A helical minibinder against a CdiI immunity protein

The starting design was a 91-residue minibinder that lay with its first two helices against a largely helical surface of the target, a CdiI immunity protein domain-containing protein from Enterobacterales. All structures and outcomes described here were predicted computationally, and none was tested in the laboratory.

Target sequence, possibly one domain of the protein: MKKYKTIKMFLTTFFGTDADAYGETYSEIVDTATGLVTGLKDDLSDEVCEFLHEYPDNESATLYLNKLTDGQIGDVSFLHPSPVEFLQWLSSYLKQKRDNHHS

Starting binder sequence: EEEERRRRRRRRRRIRILLRLLRALARTIRRNIDDPDEYSFYFSIFRKLLFQLIDAVDDSDFDDSDYDEIIENIEELSDFEEIFEEILKKQ

Backbone model:
């Protein structure tokens, strides 16, 4: 999949079998990931915003995320409380982290 | 003393996280060896994290017990050479 490569990398790398090594909460995992992978905060924020615009409902979002991750982390419906709600939270969280940098 | 112990513990945790992350990325690179765009993308992330690991190990006052822990985690990355050789045969 050429589109949404950052979302794919983020989910398959940080939400796989080693997820607990990166944090105990979603925010801790995101903080670990964005602290280690240069540019992830900006690229992931942009891609999630676009993804939610294209796939705003859980049925289409789950289908595409499962195709995107190709079973590497199981069925993405594990994302609490749902894939769309998770991505909506992620978008807001990343925007908050970006807004801490002054323009 | 106390601050030095805390600093050493944080550095050890960071190295452990980097090793697990590099291991996960190595598996992903191997899975995508036939897709040059995907391979390139993951390998660039892997390479940057590898330099972070080298800096963390090189910049530390490790004693022998710290070094043993790192060696155990490096041994789990033994697939590096195989992954690099498969990458070179990609043509």

On binder helix 1, Ile17 rested on target Tyr22 and Thr32, Leu21 on target Phe14 and Tyr22, Leu25 on target Thr13, and Arg31 on target Gln72. Arg20 formed a salt bridge with target Asp18 and lay against target Ala21. On helix 2, Glu38 paired with target Lys8, while Phe41, Tyr42 and Ile45 gathered around target Met9. Further along, Leu49 contacted target Leu36, whose backbone was hydrogen-bonded to binder Gln52.

Each candidate was made from, and compared with, the best design up to that point, called the incumbent. Mutations always refer to the binder, and target residues are identified as such.

1. Arg13Lys + Gln52Phe lowered computed binding. Arg13 had only grazed target Ala21, and lysine made no lasting contact. Gln52 lost its hydrogen bond to the backbone of target Leu36, which phenylalanine merely brushed. That bond seemed the likelier cost, although the mutations were not separated.

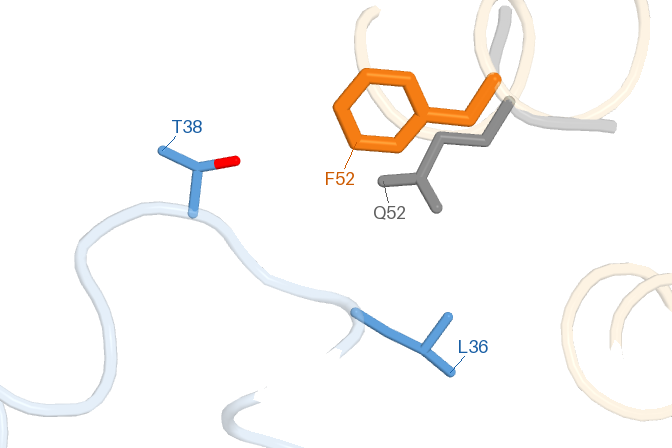
Gln52Phe beside target Leu36 and Thr38, with the old side chain in gray, the new one in orange and target residues in blue. In every panel, a dashed line is a polar contact in that particular model; the text counts only contacts that most of the models share.

2. With Arg13Phe + Glu38Leu, computed binding went down sharply. Phe13 found no stable partner, and position 38 exchanged its salt bridge with target Lys8 for packing against target Lys2. New contacts elsewhere, including binder Phe41 with target Thr6, did not compensate. Removing an acid from beside this lysine-rich stretch was a plausible cause.

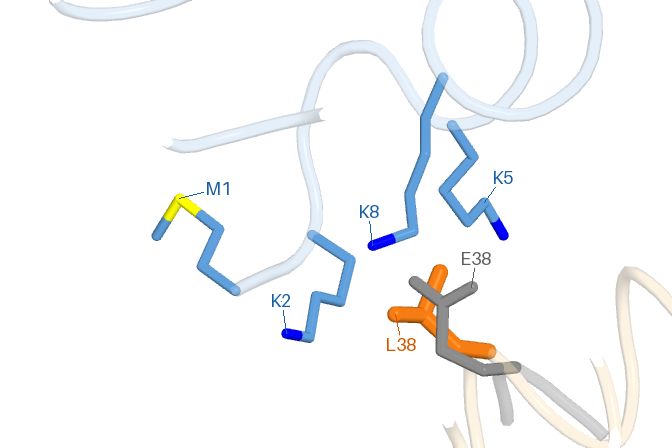
Glu38Leu with target Met1, Lys2, Lys5 and Lys8.

3. Ile17Asn + Leu25Ala brought computed binding down. The polar Asn17 left target Tyr22 and Thr32 and only skimmed target Ala21, while Ala25 fell short of target Thr13. The binder shifted, gaining a salt bridge from Arg20 to target Asp20 but losing packing at target Phe14, Lys5 and Met9. Thinning the hydrophobic face of helix 1 apparently unsettled both interface helices.

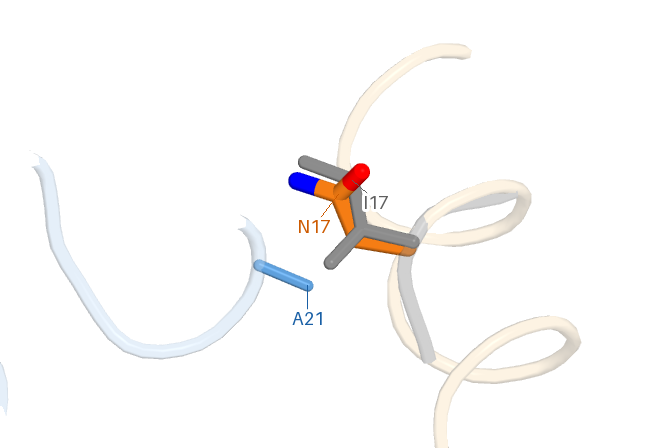
Ile17Asn near target Ala21, with the old binder superimposed on the new pose.

4. After Phe41Asn + Ile45Leu, computed binding fell steeply. Phe41 had covered target Lys5 and Met9, and Ile45 target Met9 and Val37. The mutant could not be placed reliably, so its contacts were unknown. Replacing an aromatic ring with a small amide may have broken up the nonpolar cluster, but the altered branching at position 45 could also have contributed.

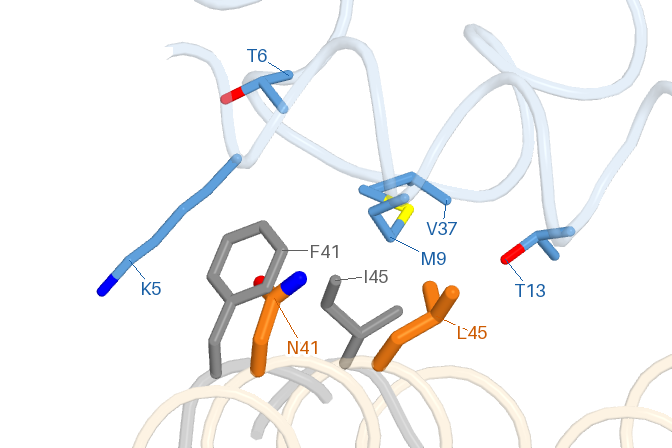
Phe41Asn + Ile45Leu with target Lys5, Thr6, Met9, Thr13 and Val37.

5. Arg31Phe + Glu38Asp produced a large drop in computed binding. Phe31 lay against target Gln72, as arginine had. Asp38 kept the negative charge but, being one methylene shorter, lost the bridge to target Lys8 and only grazed target Lys5. Binder Asn32 gained a hydrogen bond to that same Lys8. The acid's reach may have mattered, as may the loss of charge at position 31.

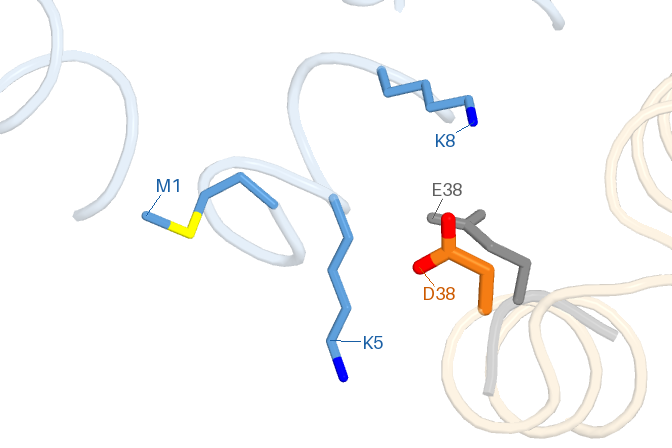
Glu38Asp with target Met1, Lys5 and Lys8.

6. Glu38Ile + Tyr42Phe sent computed binding far down. The salt bridge to target Lys8 disappeared and the binder adopted a different pose, in which Ile38 met target Met9 and Phe42 had no persistent contact. The polar groups removed had perhaps helped to hold helix 2 in register.

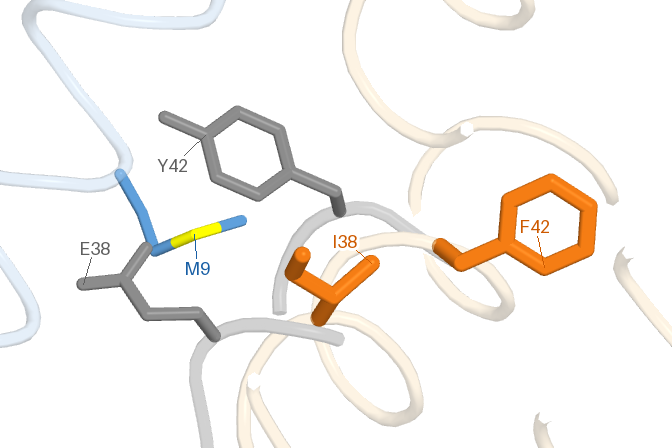
Glu38Ile + Tyr42Phe near target Met9, with the old binder superimposed on the new pose.

7. Leu21Ala raised computed binding, and this candidate replaced the starting design as the incumbent. Leucine had sat against target Phe14 and Tyr22, whereas alanine hydrogen-bonded to that tyrosine through its backbone. Binder Ile17 and Leu18 now reached target Leu36, and binder Ala24 reached target Thr13. The smaller side chain probably let helix 1 settle closer, so that one residue gave up packing while its neighbors gained it.

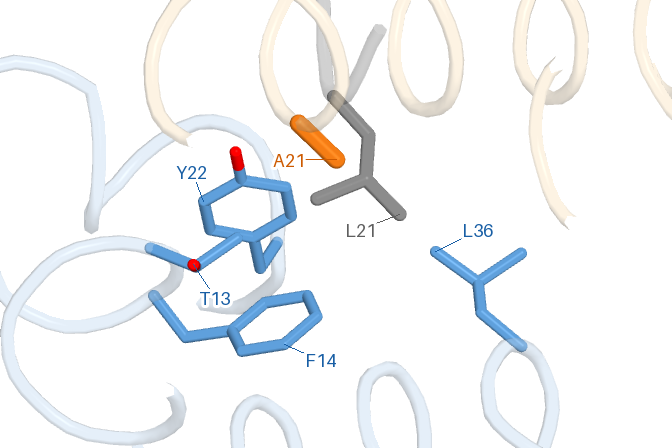
Leu21Ala with target Thr13, Phe14, Tyr22 and Leu36.

8. Leu49Ala left computed binding about the same and was not kept. Truncation removed this residue's contact with target Leu36. Elsewhere the changes ran both ways: binder Leu25 engaged target Thr13, for example, while binder Thr28 lost a hydrogen bond to target Thr12. The leucine at position 49 appeared dispensable.

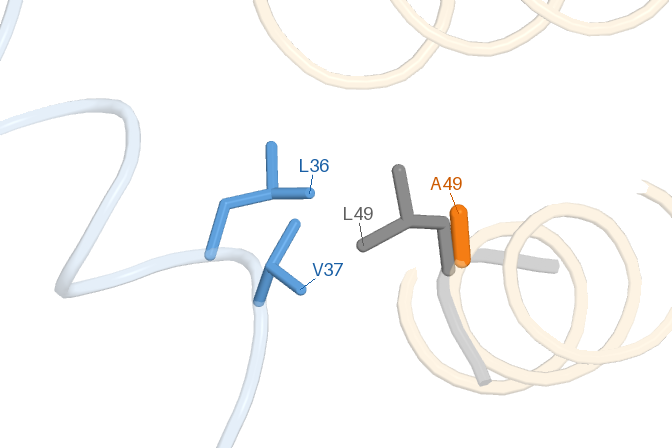
Leu49Ala beside target Leu36 and Val37.

9. With Thr28Asn + Leu49Ile, computed binding hardly moved, and the incumbent stayed. Thr28 had hydrogen-bonded to target Thr12 and Gln72, of which asparagine retained only Thr12. Ile49 made glancing contact with target Leu36 and Val37. Binder Arg31 gave up its interactions with target Asp70 for a hydrogen bond to target Gln72, possibly offsetting the one lost at position 28.

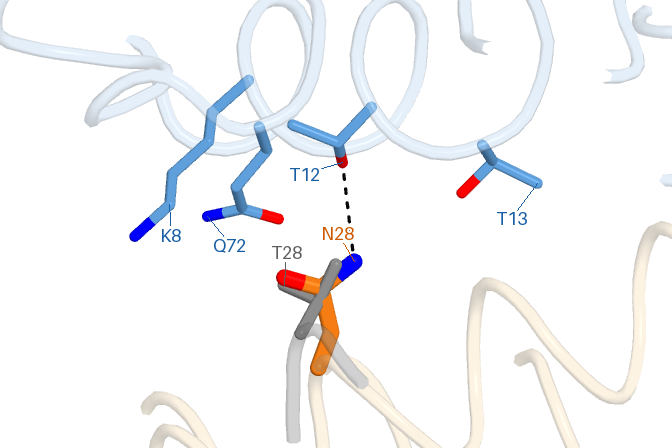
Thr28Asn with target Lys8, Thr12, Thr13 and Gln72.

10. With Arg20Ile + Thr28Gln, computed binding went up, and both mutations joined Leu21Ala in the incumbent. Ile20 gave up the salt bridge to target Asp18 but still lay against that residue and target Tyr22, and binder Ala21 gained packing against the tyrosine. Gln28 kept the hydrogen bond to target Gln72 but not the one to target Thr12. A snugger nonpolar fit around the ring could explain the gain, as could glutamine's greater preference for helices; neither mutation was tested alone.

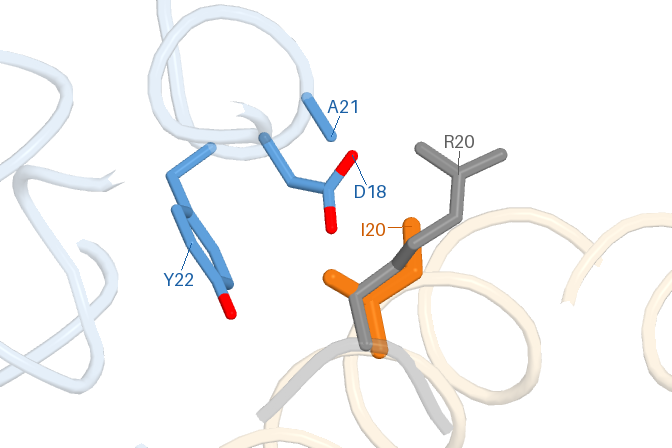
Arg20Ile with target Asp18, Ala21 and Tyr22.

11. Ile17Ala made no appreciable difference to computed binding and was not adopted. Isoleucine had spanned target Tyr22, Thr32 and Leu36, whereas alanine reached only the tyrosine. The additional contacts therefore seemed to contribute little.

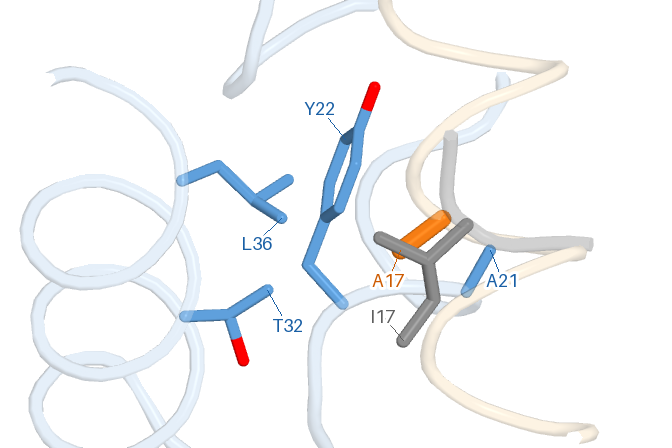
Ile17Ala with target Ala21, Tyr22, Thr32 and Leu36.

12. Glu38Lys + Phe41His reduced computed binding. In the incumbent, Glu38 had only light contact with target Met1, Lys5 and Lys8, but lysine placed a positive charge near target Lys8. His41 retained the contacts with target Lys5 and Met9, using a smaller, more polar ring. Charge repulsion, poorer cover for the methionine, or both could have been responsible.

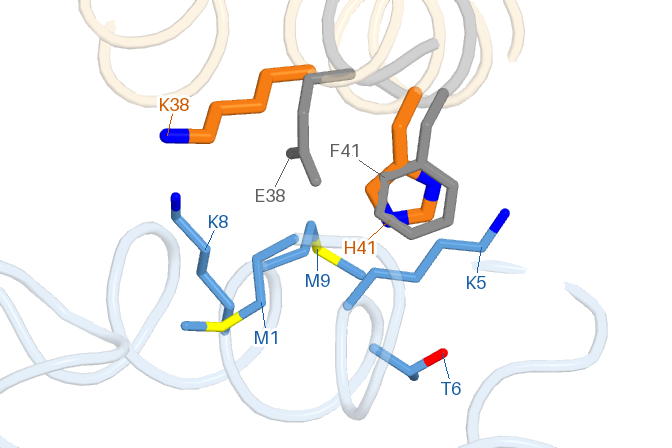
Glu38Lys + Phe41His with target Met1, Lys5, Thr6, Lys8 and Met9.

13. Leu25Ala took computed binding down. The shortened side chain no longer reached target Thr13, and a new salt bridge between binder Asp35 and target Lys2 did not make up the difference. This single mutation suggested that nonpolar bulk at position 25 mattered, and that its removal had contributed to the decline in candidate 3.

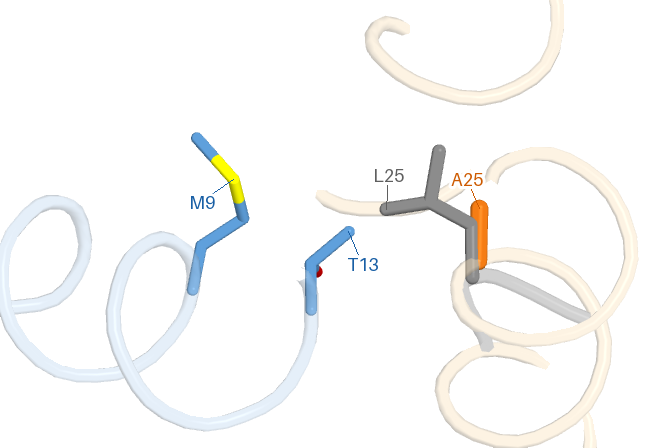
Leu25Ala beside target Met9 and Thr13.

14. After Ile17Ala + Asp37Glu, computed binding stayed level, and neither mutation was carried forward. Ala17 again contacted only target Tyr22. The longer Glu37 formed a salt bridge with target Lys2, as did binder Asp35. Since Ile17Ala alone had been neutral, these bridges apparently added little, perhaps because the lysine lay in a loop at the chain's end.

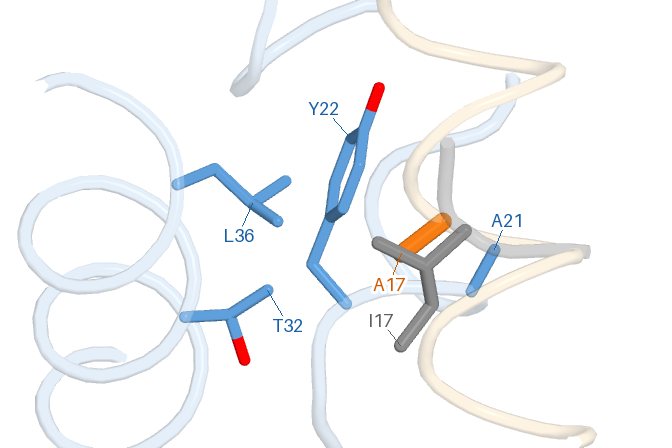
Ile17Ala near target Ala21, Tyr22, Thr32 and Leu36.

15. Ile20Met + Glu38Asp led to a fall in computed binding. Methionine still rested on target Asp18 and Tyr22, but binder Ala21 lost its packing against the tyrosine. Asp38 formed a salt bridge with target Lys5, so simply having a bridge at this position was no guarantee of a gain. Either a looser fit around the flexible methionine or the shorter acid could have been the cause.

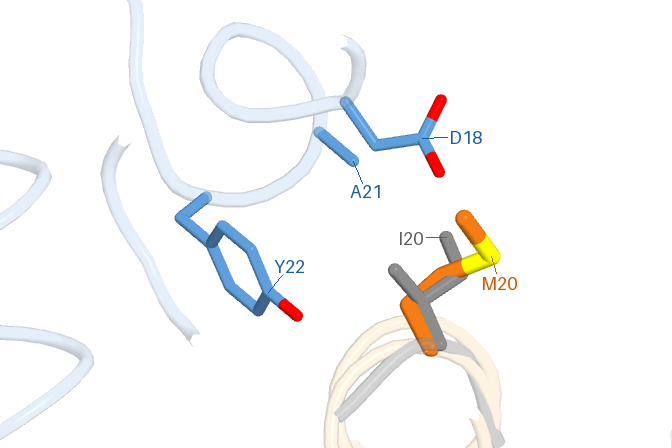
Ile20Met with target Asp18, Ala21 and Tyr22.

16. Arg13Phe left computed binding essentially unchanged, and the incumbent stood. Both side chains only skirted target Ala21 and Tyr22, consistent with a position at the rim of the interface. This pointed to Glu38Leu as the damaging mutation in candidate 2, although the background had since changed.

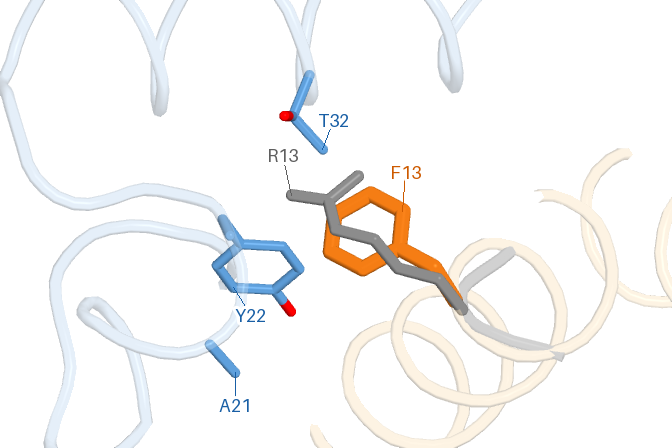
Arg13Phe with target Ala21, Tyr22 and Thr32.

17. With Tyr42Trp + Ile45Tyr, computed binding held steady, and the pair was not retained. Trp42 kept contact with target Met9 and extended to target Lys8, while Tyr45 met target Met9 and Val37 as isoleucine had. Binder Glu38 gained a salt bridge to target Lys5. The patch seemed to accommodate larger aromatic residues without rewarding them.

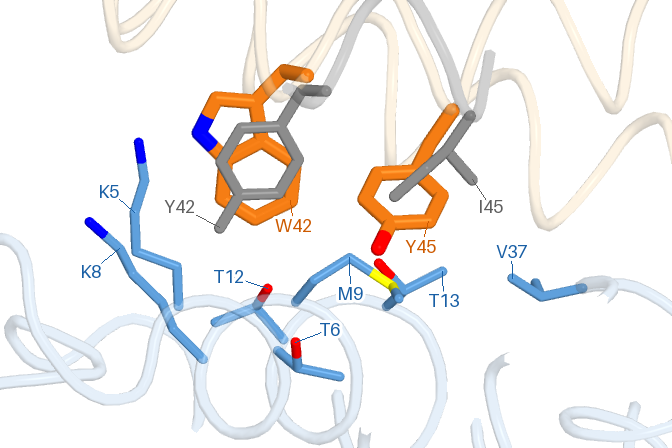
Tyr42Trp + Ile45Tyr with target residues including Lys8, Met9 and Val37.

18. Ile70Val had no clear effect on computed binding and was set aside. The position lay on helix 3, where neither side chain made sustained contact with the target, which probably explained why the loss of a methyl group was tolerated.

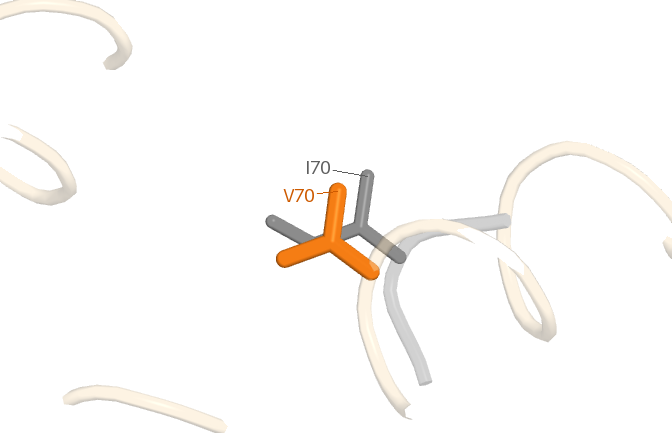
Ile70Val, with no target residue near enough to be drawn.

19. Ile17Pro moved computed binding down. Proline kept contact with target Tyr22 and lost target Thr32 and Leu36. Alanine had done the same without penalty, so the contacts did not explain the result. More likely, proline strained helix 1, since it restricts the backbone and lacks the amide hydrogen needed for helical hydrogen bonding.

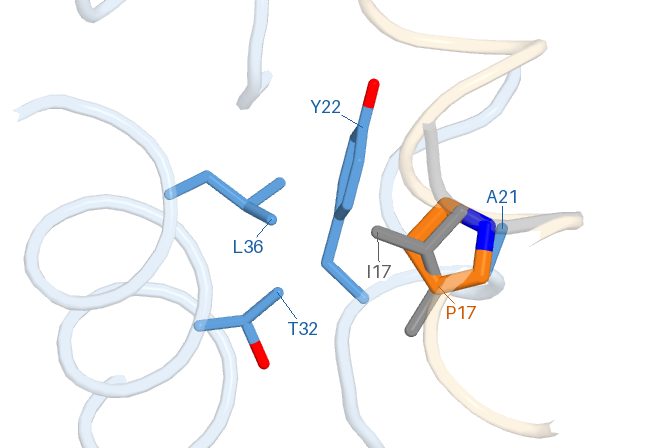
Ile17Pro with target Ala21, Tyr22, Thr32 and Leu36.

The best design overall was candidate 10, which carried Arg20Ile + Leu21Ala + Thr28Gln. Its computed binding was far above that of the starting design, and its interface was predicted with confidence.

Final binder sequence: EEEERRRRRRRRRRIRILLIALRALARQIRRNIDDPDEYSFYFSIFRKLLFQLIDAVDDSDFDDSDYDEIIENIEELSDFEEIFEEILKKQ

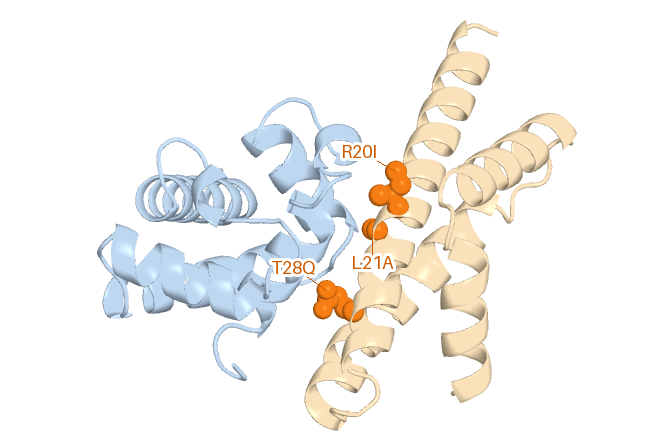
The final complex, with the target in pale blue, the binder in pale orange and the side chains that differ from the start as orange spheres.

On helix 1, the predictions favored a close, largely nonpolar fit around target Tyr22 and Thr13. The clearest preferences, each isolated by a single mutation, were for a small alanine over leucine at binder position 21 and for the bulkier leucine over alanine at position 25. Isoleucine at 20, against target Asp18 and Tyr22, and glutamine at 28, hydrogen-bonded to target Gln72, were favored as a pair. Position 17 accepted isoleucine or alanine, but not the helix-breaking proline.

On helix 2, the predictions favored hydrophobic or aromatic side chains at 41, 42 and 45 around target Met9, glutamate at 38 facing target Lys5 and Lys8, and glutamine at 52 bonded to the backbone of target Leu36. These preferences were less certain because they came from paired mutations. Even so, computed binding went down in every candidate that replaced Glu38 or put a polar residue at 41, making both changes ones to avoid. Binder positions 13, 49 and 70 were tolerant of the single mutations tried, and neither larger rings at 42 and 45 nor extra salt bridges to target Lys2 offered a predicted advantage.